Minibinder variants against ribosomal silencing factor RsfS

The target is ribosomal silencing factor RsfS from Eubacteriales: MKKDLLRIVQKVVHCIDDKSGTNIVALDLGGVTSICDYFVIASASSSRQVKAIVDELEDRLLLEDIKLIHKEGYDSARWVLLDYGDIIIHIFHNEDRMFYNLEGIWKDANKVSIDINNQLE

The starting minibinder is: MKSAAIQKLIAIEKVINGEAGGKEAFYQLSAGLIILLKEEGLDEELEKYKKKFENFDENYEELKEFARKLVEKYVYN

The two are predicted to dock like this:
């Protein structure tokens, strides 16, 4: 089960990328905090796109029987947090990504090598 | 107080007021607030906040109130 966390992270990353999410980063929080093992953080250009990414993530993860524990921020769609336990996913409106600066808060976390693409070029 | 620090306090206020995120988002911003208090040299406030943060779930309402007081003092005063 823990062996599959990185595969789940990669699936999340691919799902976000498929829905045209940008600035996708995965962080390894193991040894930094006990909240979770991984963050996935991404941006979207509109509240509609934020909701579309979130809806697609929930649908795809449910198909793999991966249950959502907690969701918050969906109605405003400025910062949506999806808590899957060992993985927490953060989908931001572009304007809010830098404003909240989660990456700066967790700067001691190691970045995870993810295959978002070749396509960030 | 620096303008970047004021912007972080405004961000925390927006989450507290339900404009984005929620309780877990506030947890993340509370870690950032600890960094802010250290950088601004607010040592007494830092120690009080850190102590309550160690038991976040029990102290959630107190931590929100502490953050609101910082916003009131430094953003609106």
């Amino acid at each position: 089960m823990k062996k599959d966390l990185l595969r789940i992270v990669q699936k999340v990353v691919h799902c976000i990328d498929d829905k045209s999410g940008t600035n996708i980063v995965a962080l390894d929080l193991g040894g930094v905090t006990s909240i979770c093992d991984y963050f996935v953080i991404a941006s979207a250009s509109s509240s509609r796109q934020v909701k579309a990414i979130v809806d697609e993530l929930e649908d795809r993860l449910l198909l793999e029987d991966i249950k959502l524990i907690h969701k918050e921020g969906y109605d405003s769609a400025r910062w949506v947090l999806l808590d899957y336990g060992d993985i927490i996913i953060h989908i931001f409106h572009n304007e809010d990504r830098m404003f909240y600066n989660l990456e700066g808060i967790w700067k001691d976390a190691n970045k995870v090598s993810i295959d978002i693409n070749n396509q960030l070029e | 107080m620096k303008s970047a620090a004021i912007q972080k306090l405004i961000a925390i206020e927006k989450v507290i007021n339900g404009e984005a995120g929620g309780k877990e988002a506030f947890y993340q911003l509370s870690a950032g607030l600890i960094i802010l208090l250290k950088e601004e040299g607010l040592d007494e406030e830092l120690e009080k906040y850190k102590k309550k943060f160690e038991n976040f779930d029990e102290n959630y309402e107190e931590l929100k109130e502490f953050a609101r007081k910082l916003v009131e003092k430094y953003v609106y005063n």

All structures and binding outcomes here are computed predictions rather than measurements.

Introduce K23Q and what you get is a large improvement in predicted binding. This helix 2 position hydrogen-bonds to target E72 through the backbone both before and after, so its own contacts do not explain the gain. Binder E24 does lose contact with target H70 and D83, perhaps easing repulsion between the two acids, and binder K8 gains a hydrogen bond to the backbone of target Y100. This mutant becomes the parent sequence.

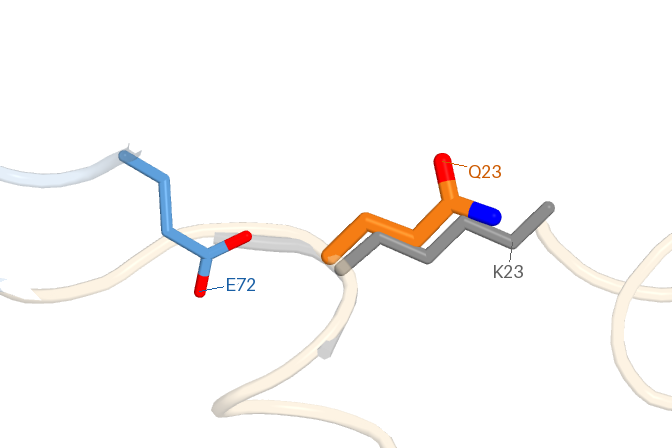
K23Q beside target E72, with the old side chain in gray, the new one in orange and the target residue in blue. Throughout, dashed lines are the polar contacts of just the one model drawn; the text follows the consensus of the predictions, so the two can differ.

For the E39P mutant, the computed strength of binding shrinks sharply. Binder E39 only grazes target K107, yet with proline the binder finds no reliable placement. Proline lacks a backbone NH and may disrupt helix 2.

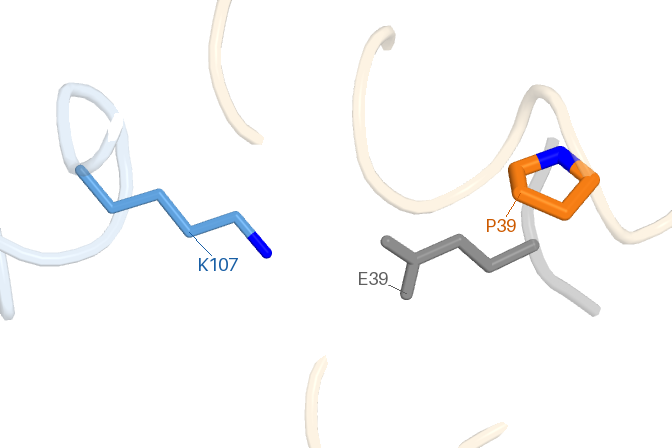
E39P with target K107.

Within the binder, the G21L swap greatly decreases its predicted affinity for the target. This loop glycine makes backbone-to-backbone hydrogen bonds with target G73 and W79, and the mutant has no dependable docking position. The loop probably needs a conformation or a close approach that leucine cannot manage.

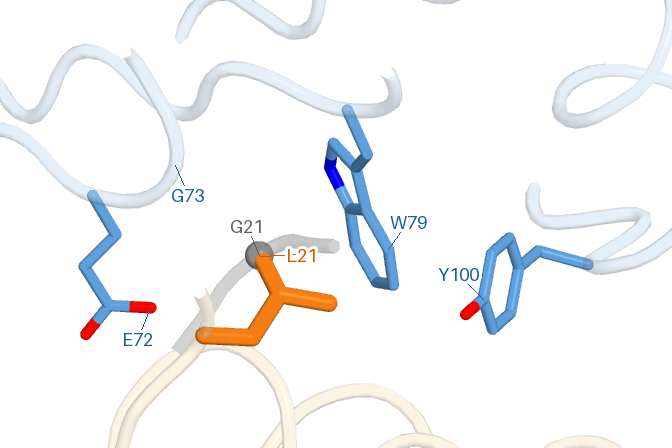
G21L with target E72, G73, W79 and Y100.

Following K8I, modeled binding to the target is reduced. The helix 1 lysine hydrogen-bonds to the backbone of target Y100, which an isoleucine side chain cannot do, and I8 makes no lasting contact. Binder Q7 and I10 pick up contacts with target F99, apparently too little to compensate, while binder Q28 loses target L102.

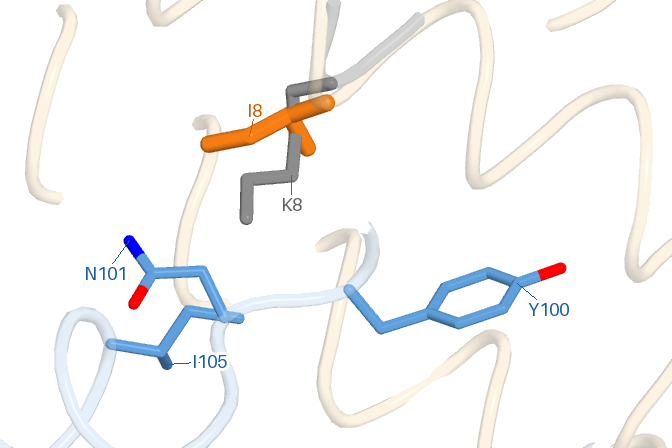
K8I with target Y100, N101 and I105.

Introduce G22H and the result is a steep decline in predicted binding. G22, in the binder's loop, has a backbone hydrogen bond to target E72, whereas the mutant cannot be placed with confidence. As at position 21, a bulky side chain may not fit the loop's geometry.

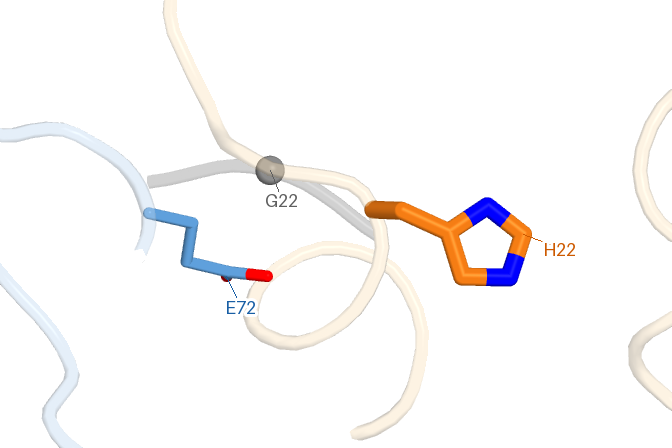
G22H laid onto the pose of the parent sequence, with target E72.

For the L29D mutant, the expected strength of binding drops. The helix 2 leucine rests against target W79 and Y100. With aspartate, the binder docks differently and the new acid lies near the likewise negative target E72. A small charged group is probably a poor substitute for a hydrophobic one against these aromatic rings.

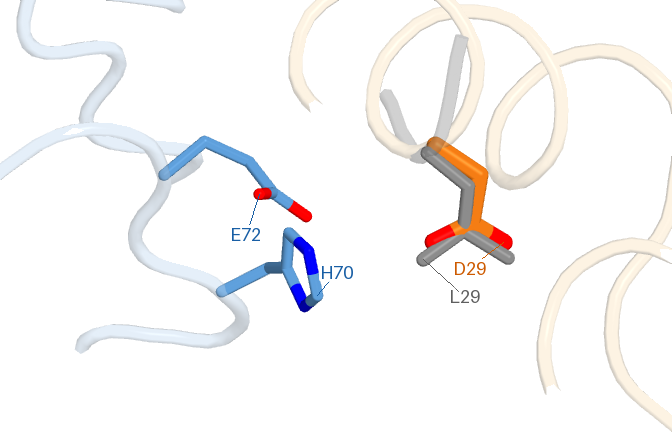
L29D with target H70 and E72, the old binder laid onto the new pose.

The K14T swap greatly lowers the binder's computed affinity. K14 lies against target F99 from helix 1, and the mutant yields no trustworthy complex. Threonine is short and less suited to helices, so either lost reach or a less stable helix could be responsible.

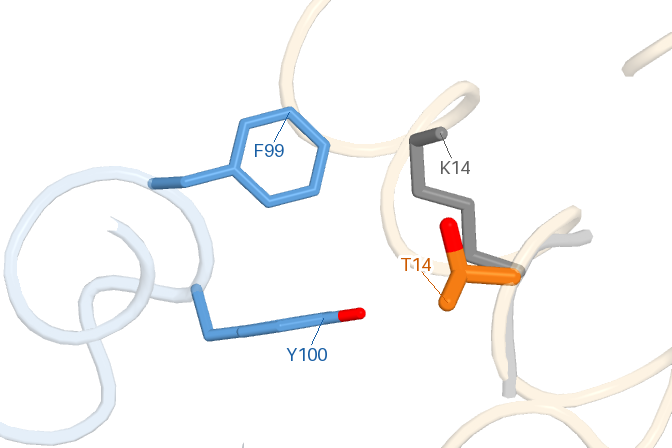
K14T laid onto the pose of the parent sequence, with target F99 and Y100.

Following E24R, predicted binding is enhanced. This helix 2 position keeps its backbone hydrogen bond to target E72 and its contact with L81, while arginine adds packing against target H70 and a salt bridge to D83. Matching that acid with a positive charge is the likely benefit. Elsewhere, binder Q28 gains contact with target W79 and binder K8 loses its hydrogen bond. The parent sequence is now K23Q/E24R.

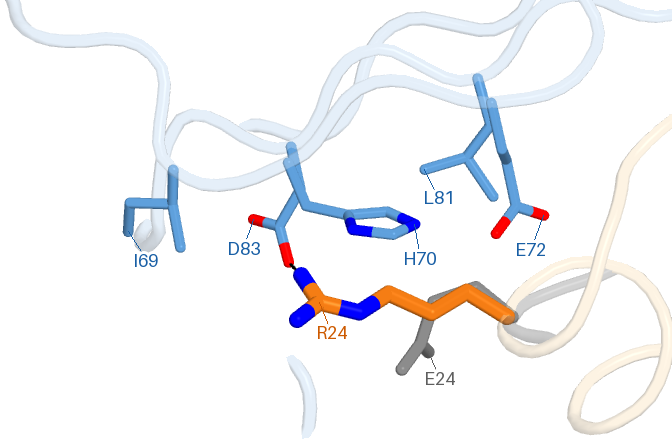
E24R with target I69, H70, E72, L81 and D83.

Introduce E19Y and what you get is a large decline in modeled binding. E19, in the binder's loop, has a backbone hydrogen bond to target S76. Tyrosine instead packs against and hydrogen-bonds with target D96 and Y100, and the binder shifts. The new contacts seem to draw it away from a more favorable seat.

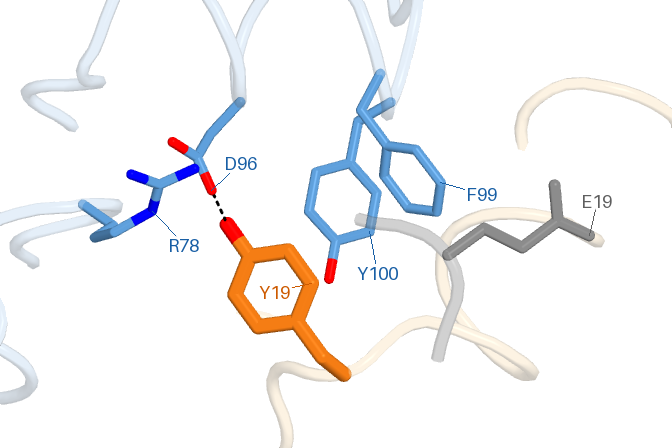
E19Y with target R78, D96, F99 and Y100, the old binder laid onto the new pose.

For the Q28I mutant, predicted binding strength falls steeply. From helix 2, glutamine touches target W79, L102 and W106 and hydrogen-bonds to W106, while isoleucine touches only target F39. The binder's loop also loses its bond to target S76, although binder E39 gains a salt bridge to target K107. Hydrophobicity alone appears insufficient, even among these largely nonpolar neighbors.

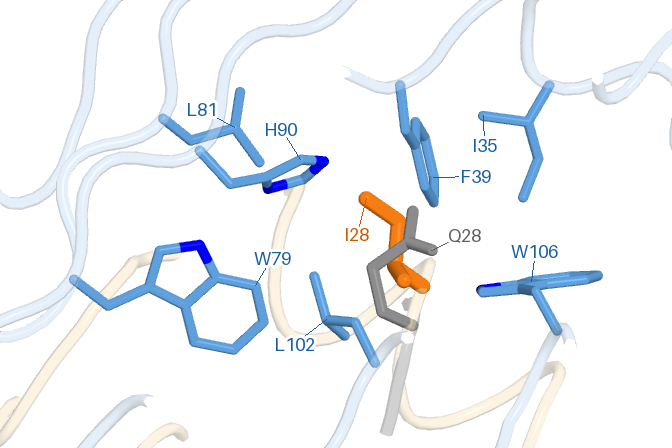
Q28I with target residues including F39, W79, L102 and W106.

Within the binder, Q23Y greatly decreases expected affinity. The backbone hydrogen bond to target E72 persists, and binder I35 even gains contact with target I105. The contacts do not account for the loss.

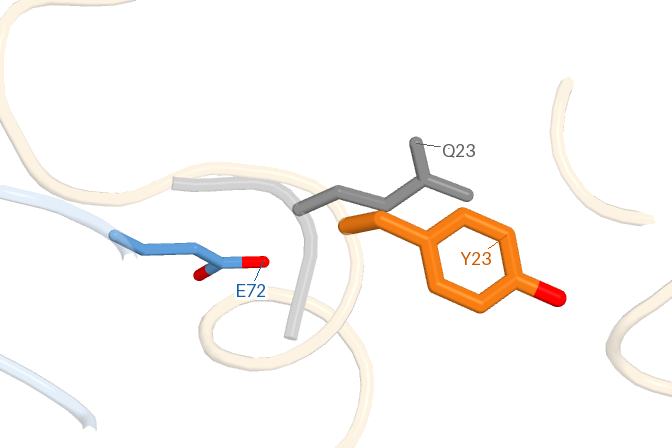
Q23Y with target E72.

Following A11F, computed binding is weaker. The helix 1 alanine sits against target F99 and Y100, and phenylalanine keeps both and adds target D96. Binder I35 also reaches target I105, but binder K14 and A20 lose their contacts with F99 and Y100, respectively. The large ring may crowd its neighbors off this patch.

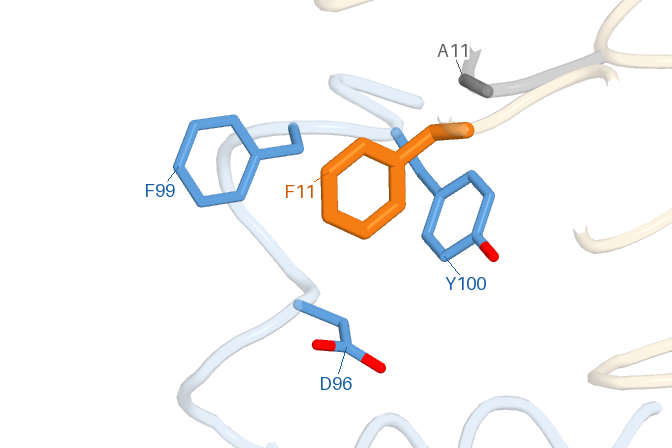
A11F with target D96, F99 and Y100.

Introduce Q28S and predicted binding declines sharply. Serine has a backbone hydrogen bond to target W106 but none of glutamine's packing. Binder V15 also leaves target W79 and Y100, and the bond to target S76 goes, though binder R24 and Y27 gain contacts with target I35 and T33, respectively. Together with Q28I, this suggests that the position needs both length and a polar tip.

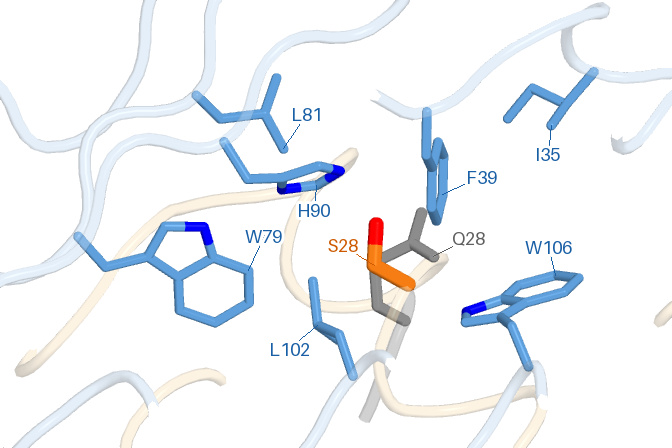
Q28S with target residues including F39, W79, L102 and W106.

For the E19K mutant, the modeled strength of binding grows. The loop residue keeps the same backbone hydrogen bond to target S76, so its direct contacts offer no explanation. Binder K8 regains its bond to the backbone of target Y100, and binder Q28 loses target W79. A more positive binder may suit a target face bearing E72, D83 and D96. The swap joins K23Q/E24R in the parent sequence.

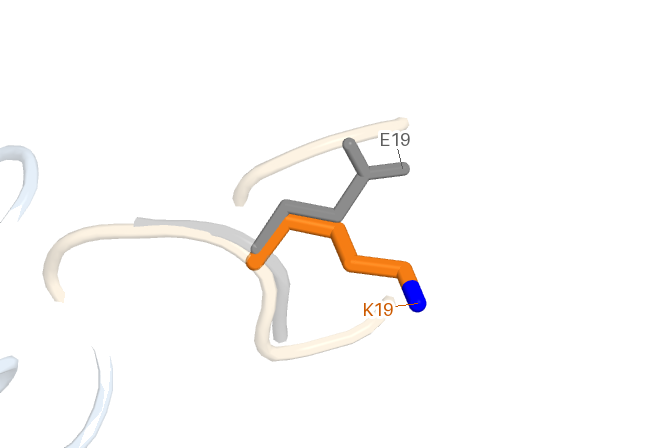
E19K, with no target residue near enough to draw.

The Q23R swap greatly reduces the binder's predicted affinity. The backbone hydrogen bond to target E72 again survives, but the bonds from binder K8 to target Y100 and from binder G21 to target G73 are lost. New contacts from binder Q28 to target W79 and from binder A31 to target W106 apparently do not offset this. With lysine, tyrosine and arginine all trailing glutamine, a neutral side chain of moderate size seems preferred.

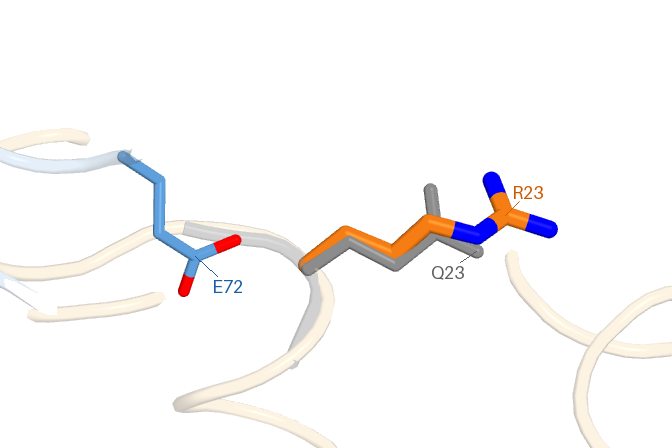
Q23R with target E72.

Following R24H, expected binding is much reduced. Histidine keeps only the contact with target L81, giving up target H70, the backbone bond to E72 and the salt bridge to D83. Being shorter and mostly uncharged, it probably cannot do arginine's job. Binder Y27 and Q28 gain contacts, while K8, K14 and V15 in helix 1 lose some.

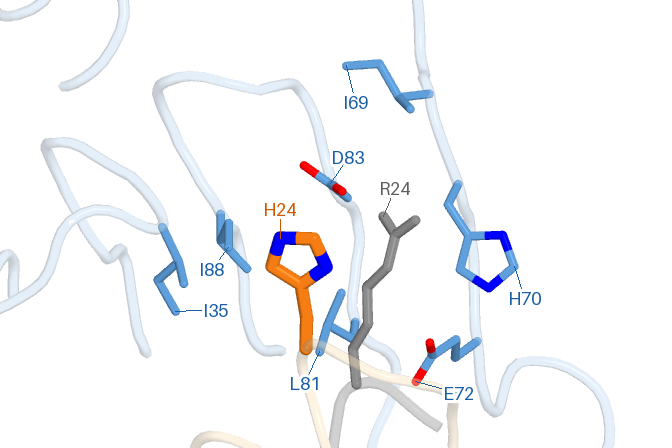
R24H with target residues including H70, E72, L81 and D83.

The best design overall is E19K/K23Q/E24R, which has a confidently modeled interface and is predicted to bind far better than the starting minibinder: MKSAAIQKLIAIEKVINGKAGGQRAFYQLSAGLIILLKEEGLDEELEKYKKKFENFDENYEELKEFARKLVEKYVYN

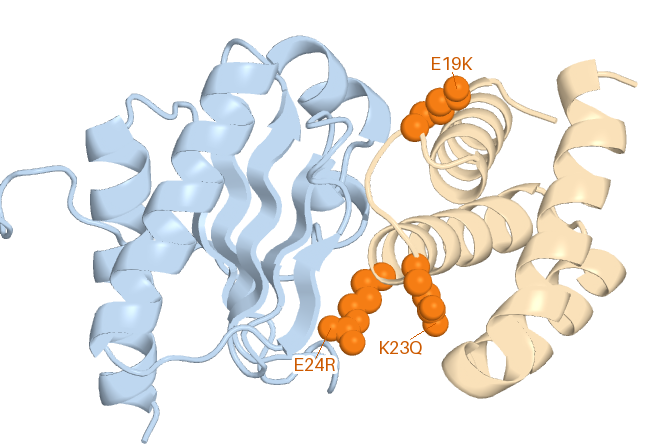
The final complex, with the target in pale blue, the binder in pale orange and the side chains of E19K/K23Q/E24R as orange spheres.

The predictions favor a binder whose loop and early helix 2, positions 19 to 25, make backbone hydrogen bonds with target E72, G73, S76 and W79. This stretch does best with glycine at 21 and 22, glutamine at 23, lysine at 19, and an arginine at 24 that reaches target D83. The target's aromatic patch of W79, F99 and Y100 is best met by a small residue at binder position 11, the long side chain of K14, and hydrophobic V15 and L29, with binder K8 bonding to the target backbone. Binder position 28 favors glutamine, which both packs near target L102 and hydrogen-bonds to target W106.

On the binder, the predictions argue against bulky replacements for the loop glycines, aromatic rings at 11, 19 or 23, positive charge at 23, an acid at 24 or 29, and shorter side chains at 8, 14, 24 or 28. They also disfavor proline in helix 2 at position 39, even though that position lies at the very edge of the interface.